# Shaping a minibinder for a bacterial lipoprotein

The target is a bacterial protein described as a periplasmic or secreted lipoprotein, possibly just one domain of it. Its binding site spans a charged helix, strands bearing hydrophobic side chains, and neighbouring loops.

Target sequence: MNSREIIRRLEKCDFALLRVNGSHHVFGGPHGQRVVVPHHGKGRDIPTGTLRNIFRQAGWAWPPETEEPR

Starting binder: SRMRRLIEQADRAVEAEDPTEMLRALEELVEIAPPEIAKYLRNLIDPLRDNRDDELAIDVMRASWRFIRRRFEAMQ

This is the structural model for those sequences.
């Protein structure tokens, strides 16, 4: 999951850009959430630990639901 | 009205994925918008001016404009 996908999801959740601090974007949510989205190259996946922090900050369930085939 | 025309200009700039045109609309809007909306306009203007060629610029301006647009709608 990359930064572009996170920003698209933040858009759907009514987050707004609050500021840009060097290499990362700070978004504010409708319930006072603050989500820090690091700048990664287009198409590069965000490291799992960083992604988990983003999900926690946004109030999204972790991990993302993934159907495991048997 | 001028505000409505500028909002429509910004709408078109987002649809066209055109940060330069978006910036033109935002810079005029910030002069006439209510203070609480002008704050969010400036939060978008500054990084858009400095990072217009950034690969995330279009995604950021779309997300932020959706929020600002809803603030304008709430006024009416």
């Amino acid at each position: 999951m990359n930064s572009r996908e996170i920003i698209r999801r933040l858009e759907k959740c009514d987050f707004a850009l609050l500021r840009v601090n060097g290499s990362h974007h700070v978004f504010g949510g409708p319930h006072g959430q603050r989500v820090v989205v690091p700048h990664h190259g287009k198409g590069r996946d965000i490291p799992t630990g960083t992604l988990r922090n983003i999900f926690r900050q946004a109030g999204w369930a972790w991990p993302p639901e993934t159907e495991e085939p048997r | 009205s001028r505000m409505r025309r500028l909002i429509e200009q910004a709408d078109r700039a987002v649809e066209a994925e055109d940060p330069t045109e978006m910036l033109r609309a935002l810079e005029e809007l910030v002069e006439i918008a209510p203070p609480e909306i002008a704050k969010y306009l400036r939060n978008l203007i500054d990084p858009l001016r400095d990072n217009r060629d950034d690969e995330l610029a279009i995604d950021v301006m779309r997300a932020s404009w959706r929020f600002i647009r809803r603030r304008f709608e709430a006024m009416q």

Binder helix 4 lies across the target from R4 to L17, helix 3 meets target L18 and V20, and the loop between them reaches target H39 to K42. All structures and outcomes here are computed rather than measured. Each variant is built on the incumbent, the best design so far, and its changes carry forward only if it ranks higher.

## Helices 3 and 4

What is the impact of R62->N and F67->Y on binding strength? It is predicted to decrease. In the incumbent, binder R62 rests against target E11, and binder F67 against target A16. The variant cannot be placed reliably, so either the shorter, uncharged asparagine or the added ring hydroxyl could be responsible.

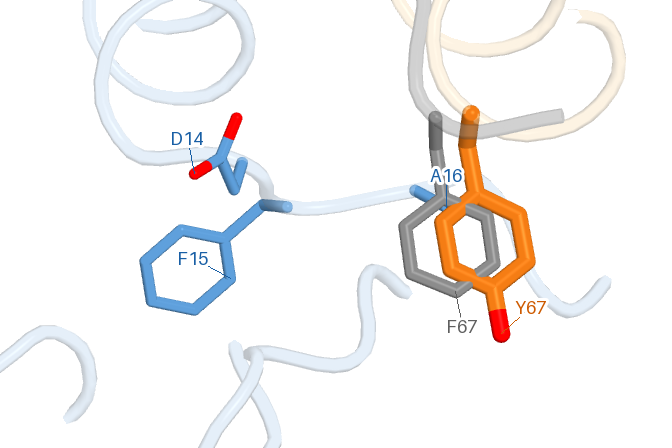
F67->Y beside target D14, F15 and A16, with the old side chain gray, the new one orange and target residues blue. Each close-up shows one of several predicted models, with close polar atoms joined by dashes; the text follows the consensus of the predictions, so the two can differ.

Does N43->L improve binding to the target? No, predicted binding gets worse. Binder N43 touches target L18 and hydrogen-bonds to its backbone. A leucine side chain cannot make that bond and may fit too poorly to compensate, though its own contacts are uncertain.

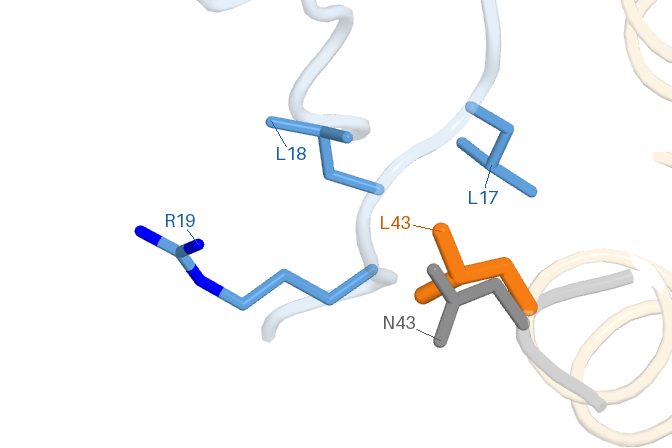
N43->L, laid onto the earlier design's pose, near target L17, L18 and R19.

Do K39->P and D50->E favour binding or disfavour it? They favour it in the prediction, and both carry forward. Neither helix 3 position keeps steady contact with the target before or after, so the contacts do not explain the gain.

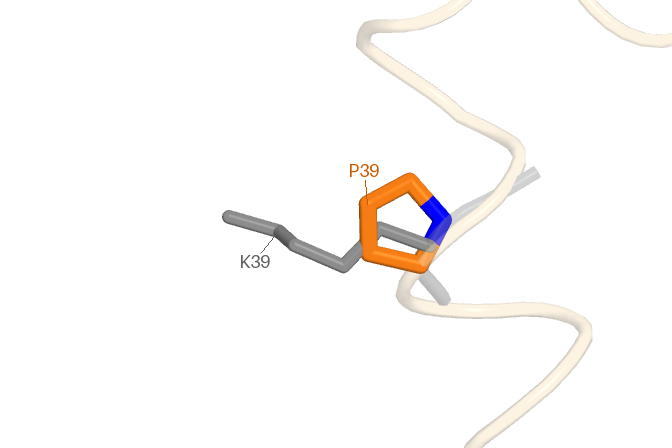
K39->P, with no target residue close enough to be drawn.

Is the design a worse binder than the incumbent after D54->E and R66->M? Yes, it is predicted to bind far worse. Binder D54, in the loop, hydrogen-bonds to target H39, while binder R66 lies against target E11. No dependable pose emerges for the variant. Lengthening the acid may misalign its bond, and methionine removes a positive charge beside a negative one.

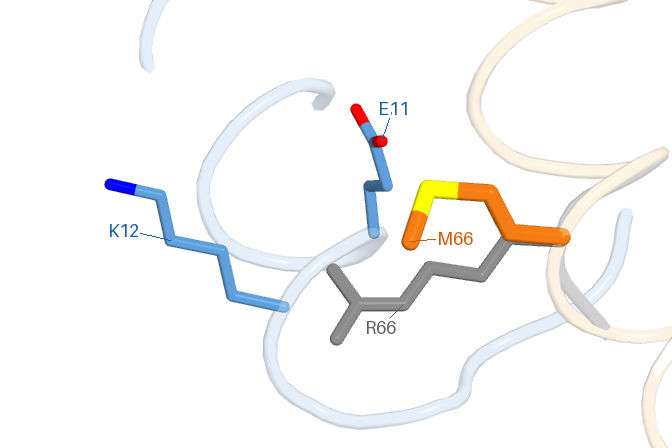
R66->M, laid onto the earlier design's pose, near target E11 and K12.

If the variant with S64->Q and R70->Y were made, would it lose grip? Yes, its modelled grip loosens greatly. Binder S64 hydrogen-bonds to the backbone of target L17, and binder R70 forms a salt bridge with target D14. The new arrangement is unresolved, but glutamine may be too long for so close an approach, and tyrosine lacks the charge for a bridge.

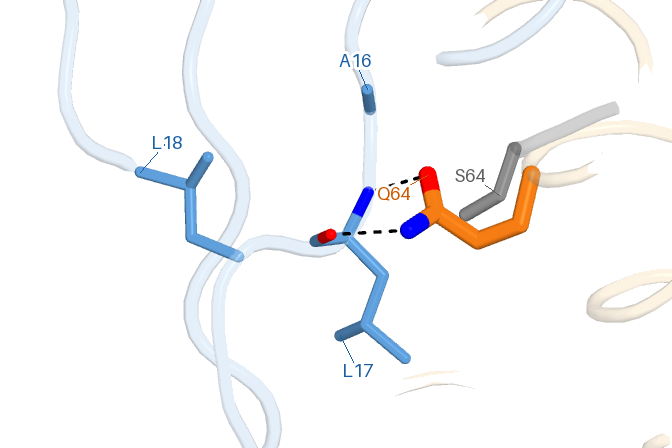
S64->Q beside target A16, L17 and L18.

In your view, does D59->E make the binder stick better? No, predicted binding becomes far worse. On helix 4, D59 sits against target R4 and I7 and pairs its charge with that arginine. Glutamate keeps the charge, yet leaves the binder without a convincing placement, suggesting that side-chain length matters here.

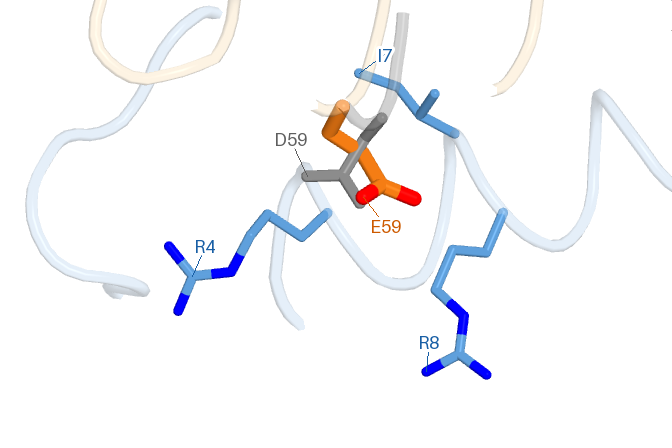
D59->E beside target R4, I7 and R8.

How does N43->P affect binding strength? Predicted strength increases, and this variant becomes the incumbent. Proline gives up the hydrogen bond to the backbone of target L18 but nestles against both L17 and L18. Binder Y40 shifts from target A16 to L18, binder L44 gains target L17, and binder E55 trades packing on target H39 and G41 for R4. Since leucine fares worse at position 43, the benefit probably reflects proline's compact, rigid ring more than hydrophobicity alone.

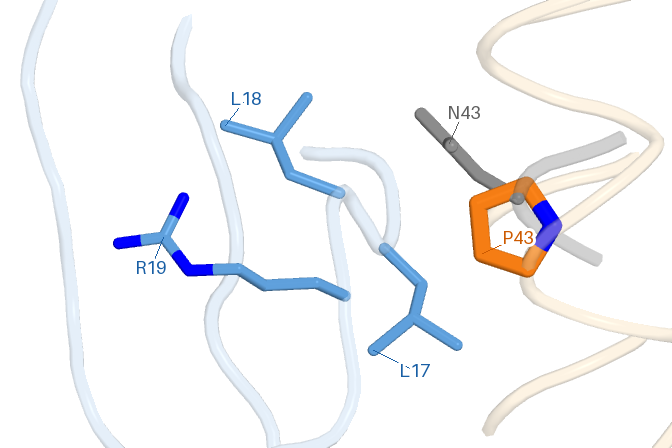
N43->P beside target L17, L18 and R19.

Do F67->W and R70->N improve binding? No, they make it far worse in the prediction. The incumbent uses these helix 4 positions to cover target A16 and form a salt bridge with target D14. The variant's contacts cannot be trusted, but tryptophan may crowd the surface, and short, neutral asparagine cannot replace the charge pair.

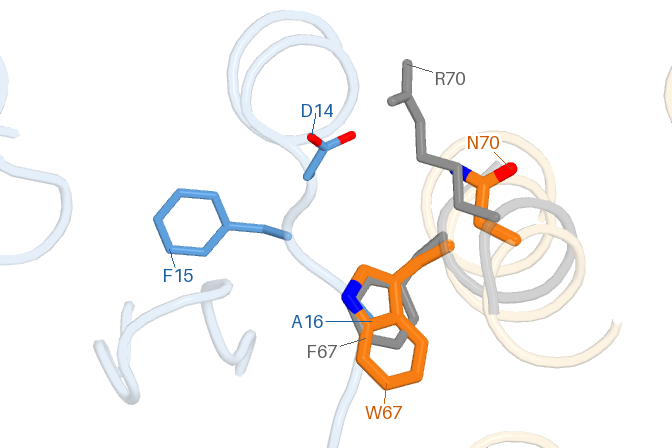
F67->W and R70->N beside target D14, F15 and A16.

## The connecting loop and its flanking helices

Do L44->F and D54->F favour binding or disfavour it? They strongly disfavour it, as modelled. Binder L44 touches target L17, and binder D54 both touches and hydrogen-bonds to target H39. Phenylalanine adds bulk at the first position and removes the bonding group at the second. With no reliable pose, either could account for the loss.

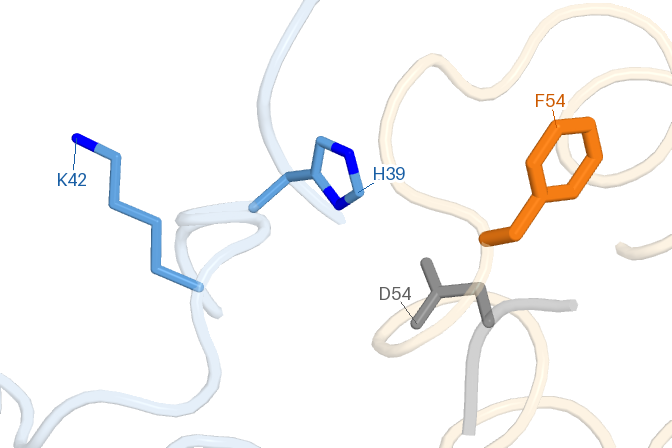
D54->F beside target H39 and K42.

Does D53->R leave a worse binder than the incumbent? Yes, it is expected to bind far worse. Binder D53 has no lasting target contact and the variant's placement is uncertain, so contacts offer no explanation. One possibility is that reversing a charge makes this acidic loop less suited to a basic part of the target.

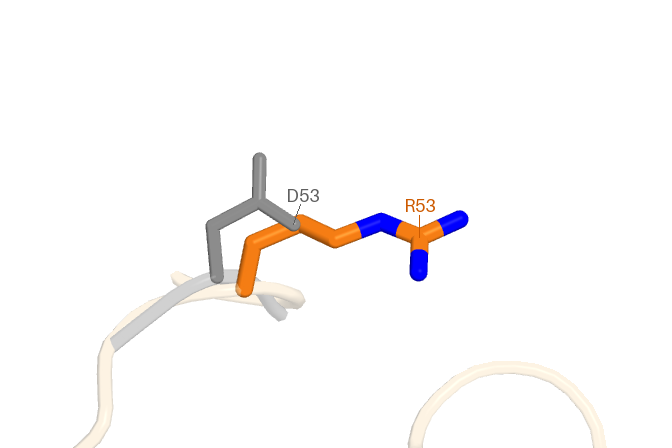
D53->R, with no target residue near enough to appear.

Would a variant carrying E55->D and S64->T lose grip? Yes, its predicted grip loosens sharply. Binder E55 touches target R4 and K42, forming a salt bridge with the arginine. The shorter aspartate loses R4, although it still touches K42 and bonds to its backbone. Binder T64 preserves the bond to the backbone of target L17, but binder L44 loses contact with that residue. Either the reduced reach or threonine's extra methyl group could contribute.

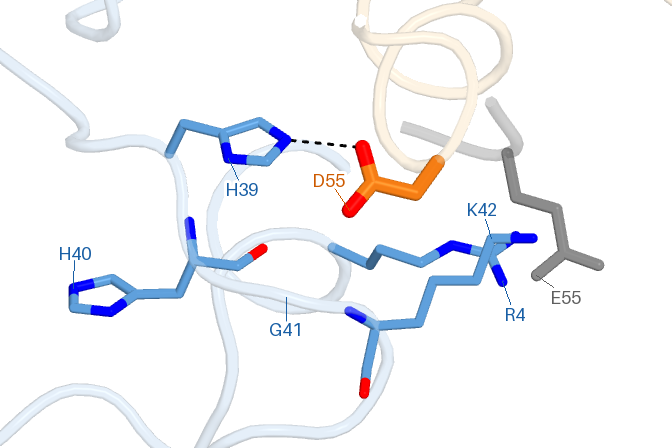
E55->D among target R4, H39, H40, G41 and K42.

Would you expect D54->Y and R66->K to make the binder stick better? They make computed binding far worse. Binder Y54 lets go of target H39, whose hydrogen bond passes to binder D53. Binder K66 still touches target E11 but lacks arginine's salt bridge, so keeping a charge need not keep its pairing. Binder E55 and L56 also lose packing at the start of the target helix, hinting at a wider shift.

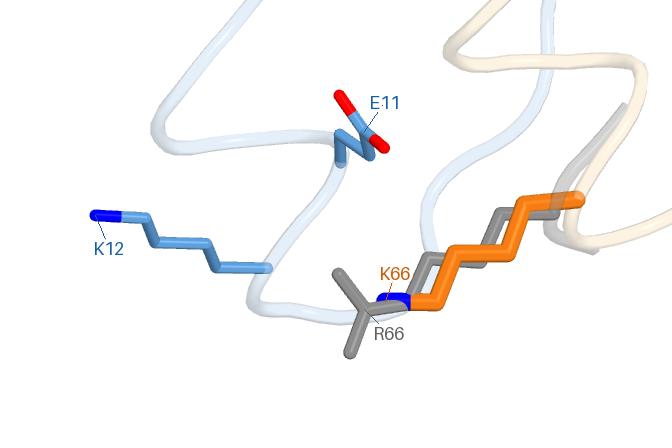
R66->K beside target E11 and K12.

What does L44->W do to binding strength? Predicted strength falls steeply. Binder L44 leans from helix 3 onto target L17, whereas the tryptophan variant finds no clear seat on the target. Both side chains are hydrophobic, so size or shape is the likely problem.

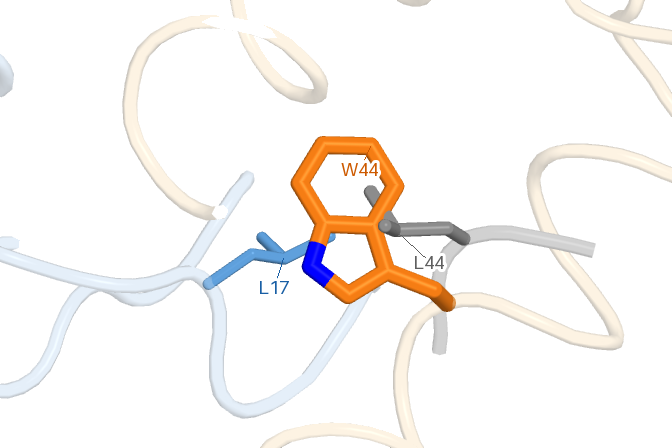
L44->W beside target L17.

Do L44->M and R66->Y improve binding? No, modelled binding is much worse. Binder M44 loses leucine's contact with target L17, and binder Y66 touches target E11 without the salt bridge. Binder R62 also leaves E11, while packing against target R4 passes from binder E55 and L56 to D59. A poorer fit for unbranched methionine and the missing charge are both plausible causes.

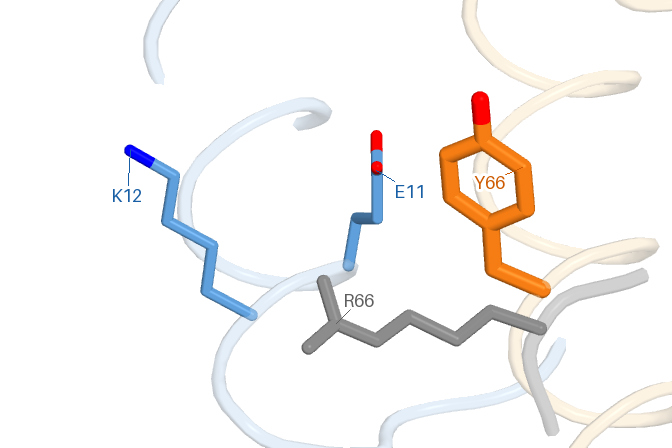
R66->Y beside target E11 and K12.

Does E55->D on its own favour binding or disfavour it? It is predicted to disfavour it. The binder's glutamate reaches target R4 and K42, but aspartate here holds no steady contact, suggesting that the loop needs the longer acid. The loss is smaller than when S64->T accompanies it, so threonine probably adds a cost in that pairing.

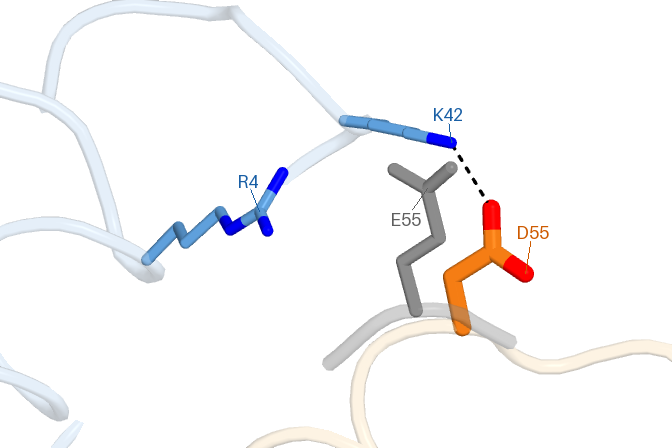
E55->D near target R4 and K42.

## The hydrophobic contacts

Is the binder worse than the incumbent after D18->N and P47->F? No, it is predicted to bind far better, and both changes carry forward. Where binder P47 touches target V20, F47 lies against target L17 and H25, a leucine and a ring that suit an aromatic side chain. Binder E55 exchanges packing on target R4 for H39, G41 and a bond to the K42 backbone, while binder P43 and L44 release target L17. Binder position 18 has no steady target contact either way, making phenylalanine the likelier contributor, though no variant separates the two.

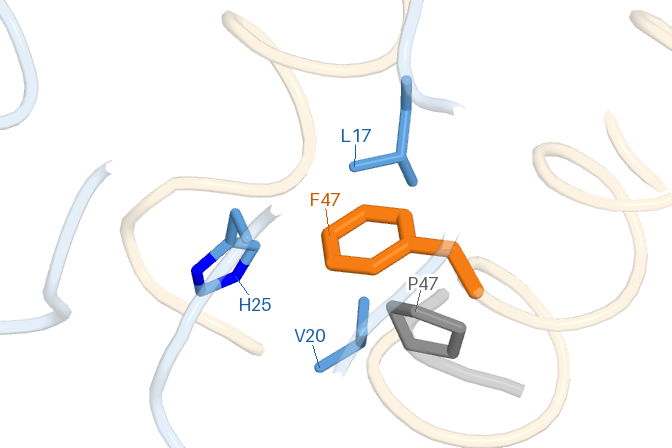
P47->F beside target L17, V20 and H25.

If L56->Q and F67->Y were introduced, would the binder lose grip? Yes, its grip is expected to loosen greatly. Binder L56 fits among target S3, R4, I7 and H39, and binder F67 now spans target D14, F15 and A16. Both changes put polar groups into packed positions, which may be costly, although the variant's geometry remains unclear.

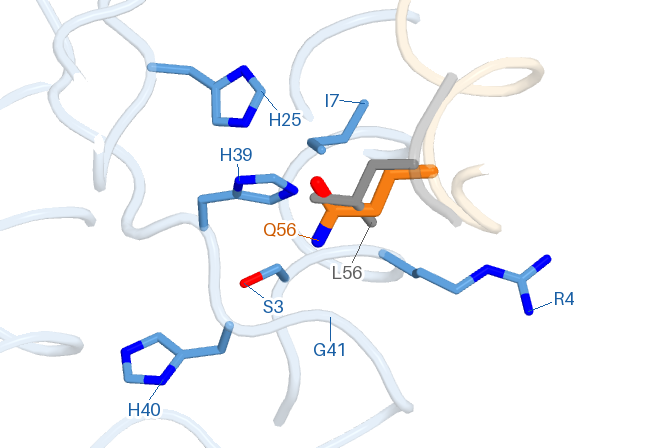
L56->Q among target residues including S3, R4, I7 and H39.

What do you think: do A63->N and F67->N make the binder stick better? No, predicted binding is far worse. Small binder A63 sits against target E11, while the binder's F67 ring covers target D14 to A16. There is no trustworthy new pose, but asparagine may be too large for the first position and too small and polar for the second.

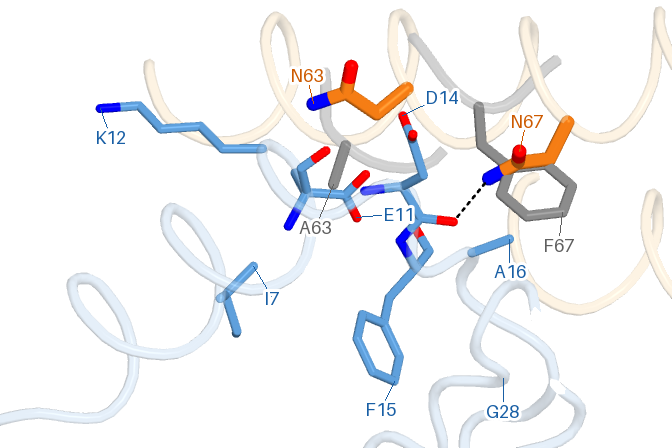
F67->N and A63->N near target residues including E11, D14, F15 and A16.

## The whole interface

The best design carries D18->N, K39->P, N43->P, P47->F and D50->E. It ranks far above the start, with a confidently predicted interface.

Final binder: SRMRRLIEQADRAVEAENPTEMLRALEELVEIAPPEIAPYLRPLIDFLRENRDDELAIDVMRASWRFIRRRFEAMQ

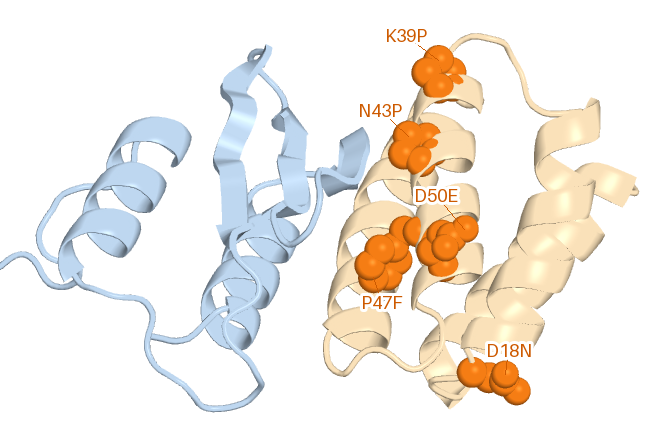
The final complex, with the target pale blue, the binder pale orange and side chains that differ from the start as orange spheres.

Against the target's strands, the predictions favour closely fitted hydrophobic groups: binder Y40 and compact P43 on target L18, aromatic F47 on target L17 and H25, and V60 on target L17, whose backbone bonds to the binder's small S64. On either side, binder L56 packs around target I7, and binder F67 covers target D14 to A16.

Around this core they favour complementary charges with suitable reach. Binder D59 pairs with target R4 and R8, while the loop acids D54 and E55 engage target H39 to K42. Binder R62, R66 and small A63 face target E11, and binder R70 and R71 pair with target D14.

Single changes argue against leucine at binder position 43, tryptophan at 44, arginine at 53, a shorter acid at 55 and a longer one at 59. Paired changes suggest, less directly, avoiding replacements for binder D54, R66 and R70, extra bulk at 63 and 64, and polar groups at 56 and 67. For this target, the predictions favour matching a side chain's length and shape as well as its chemistry.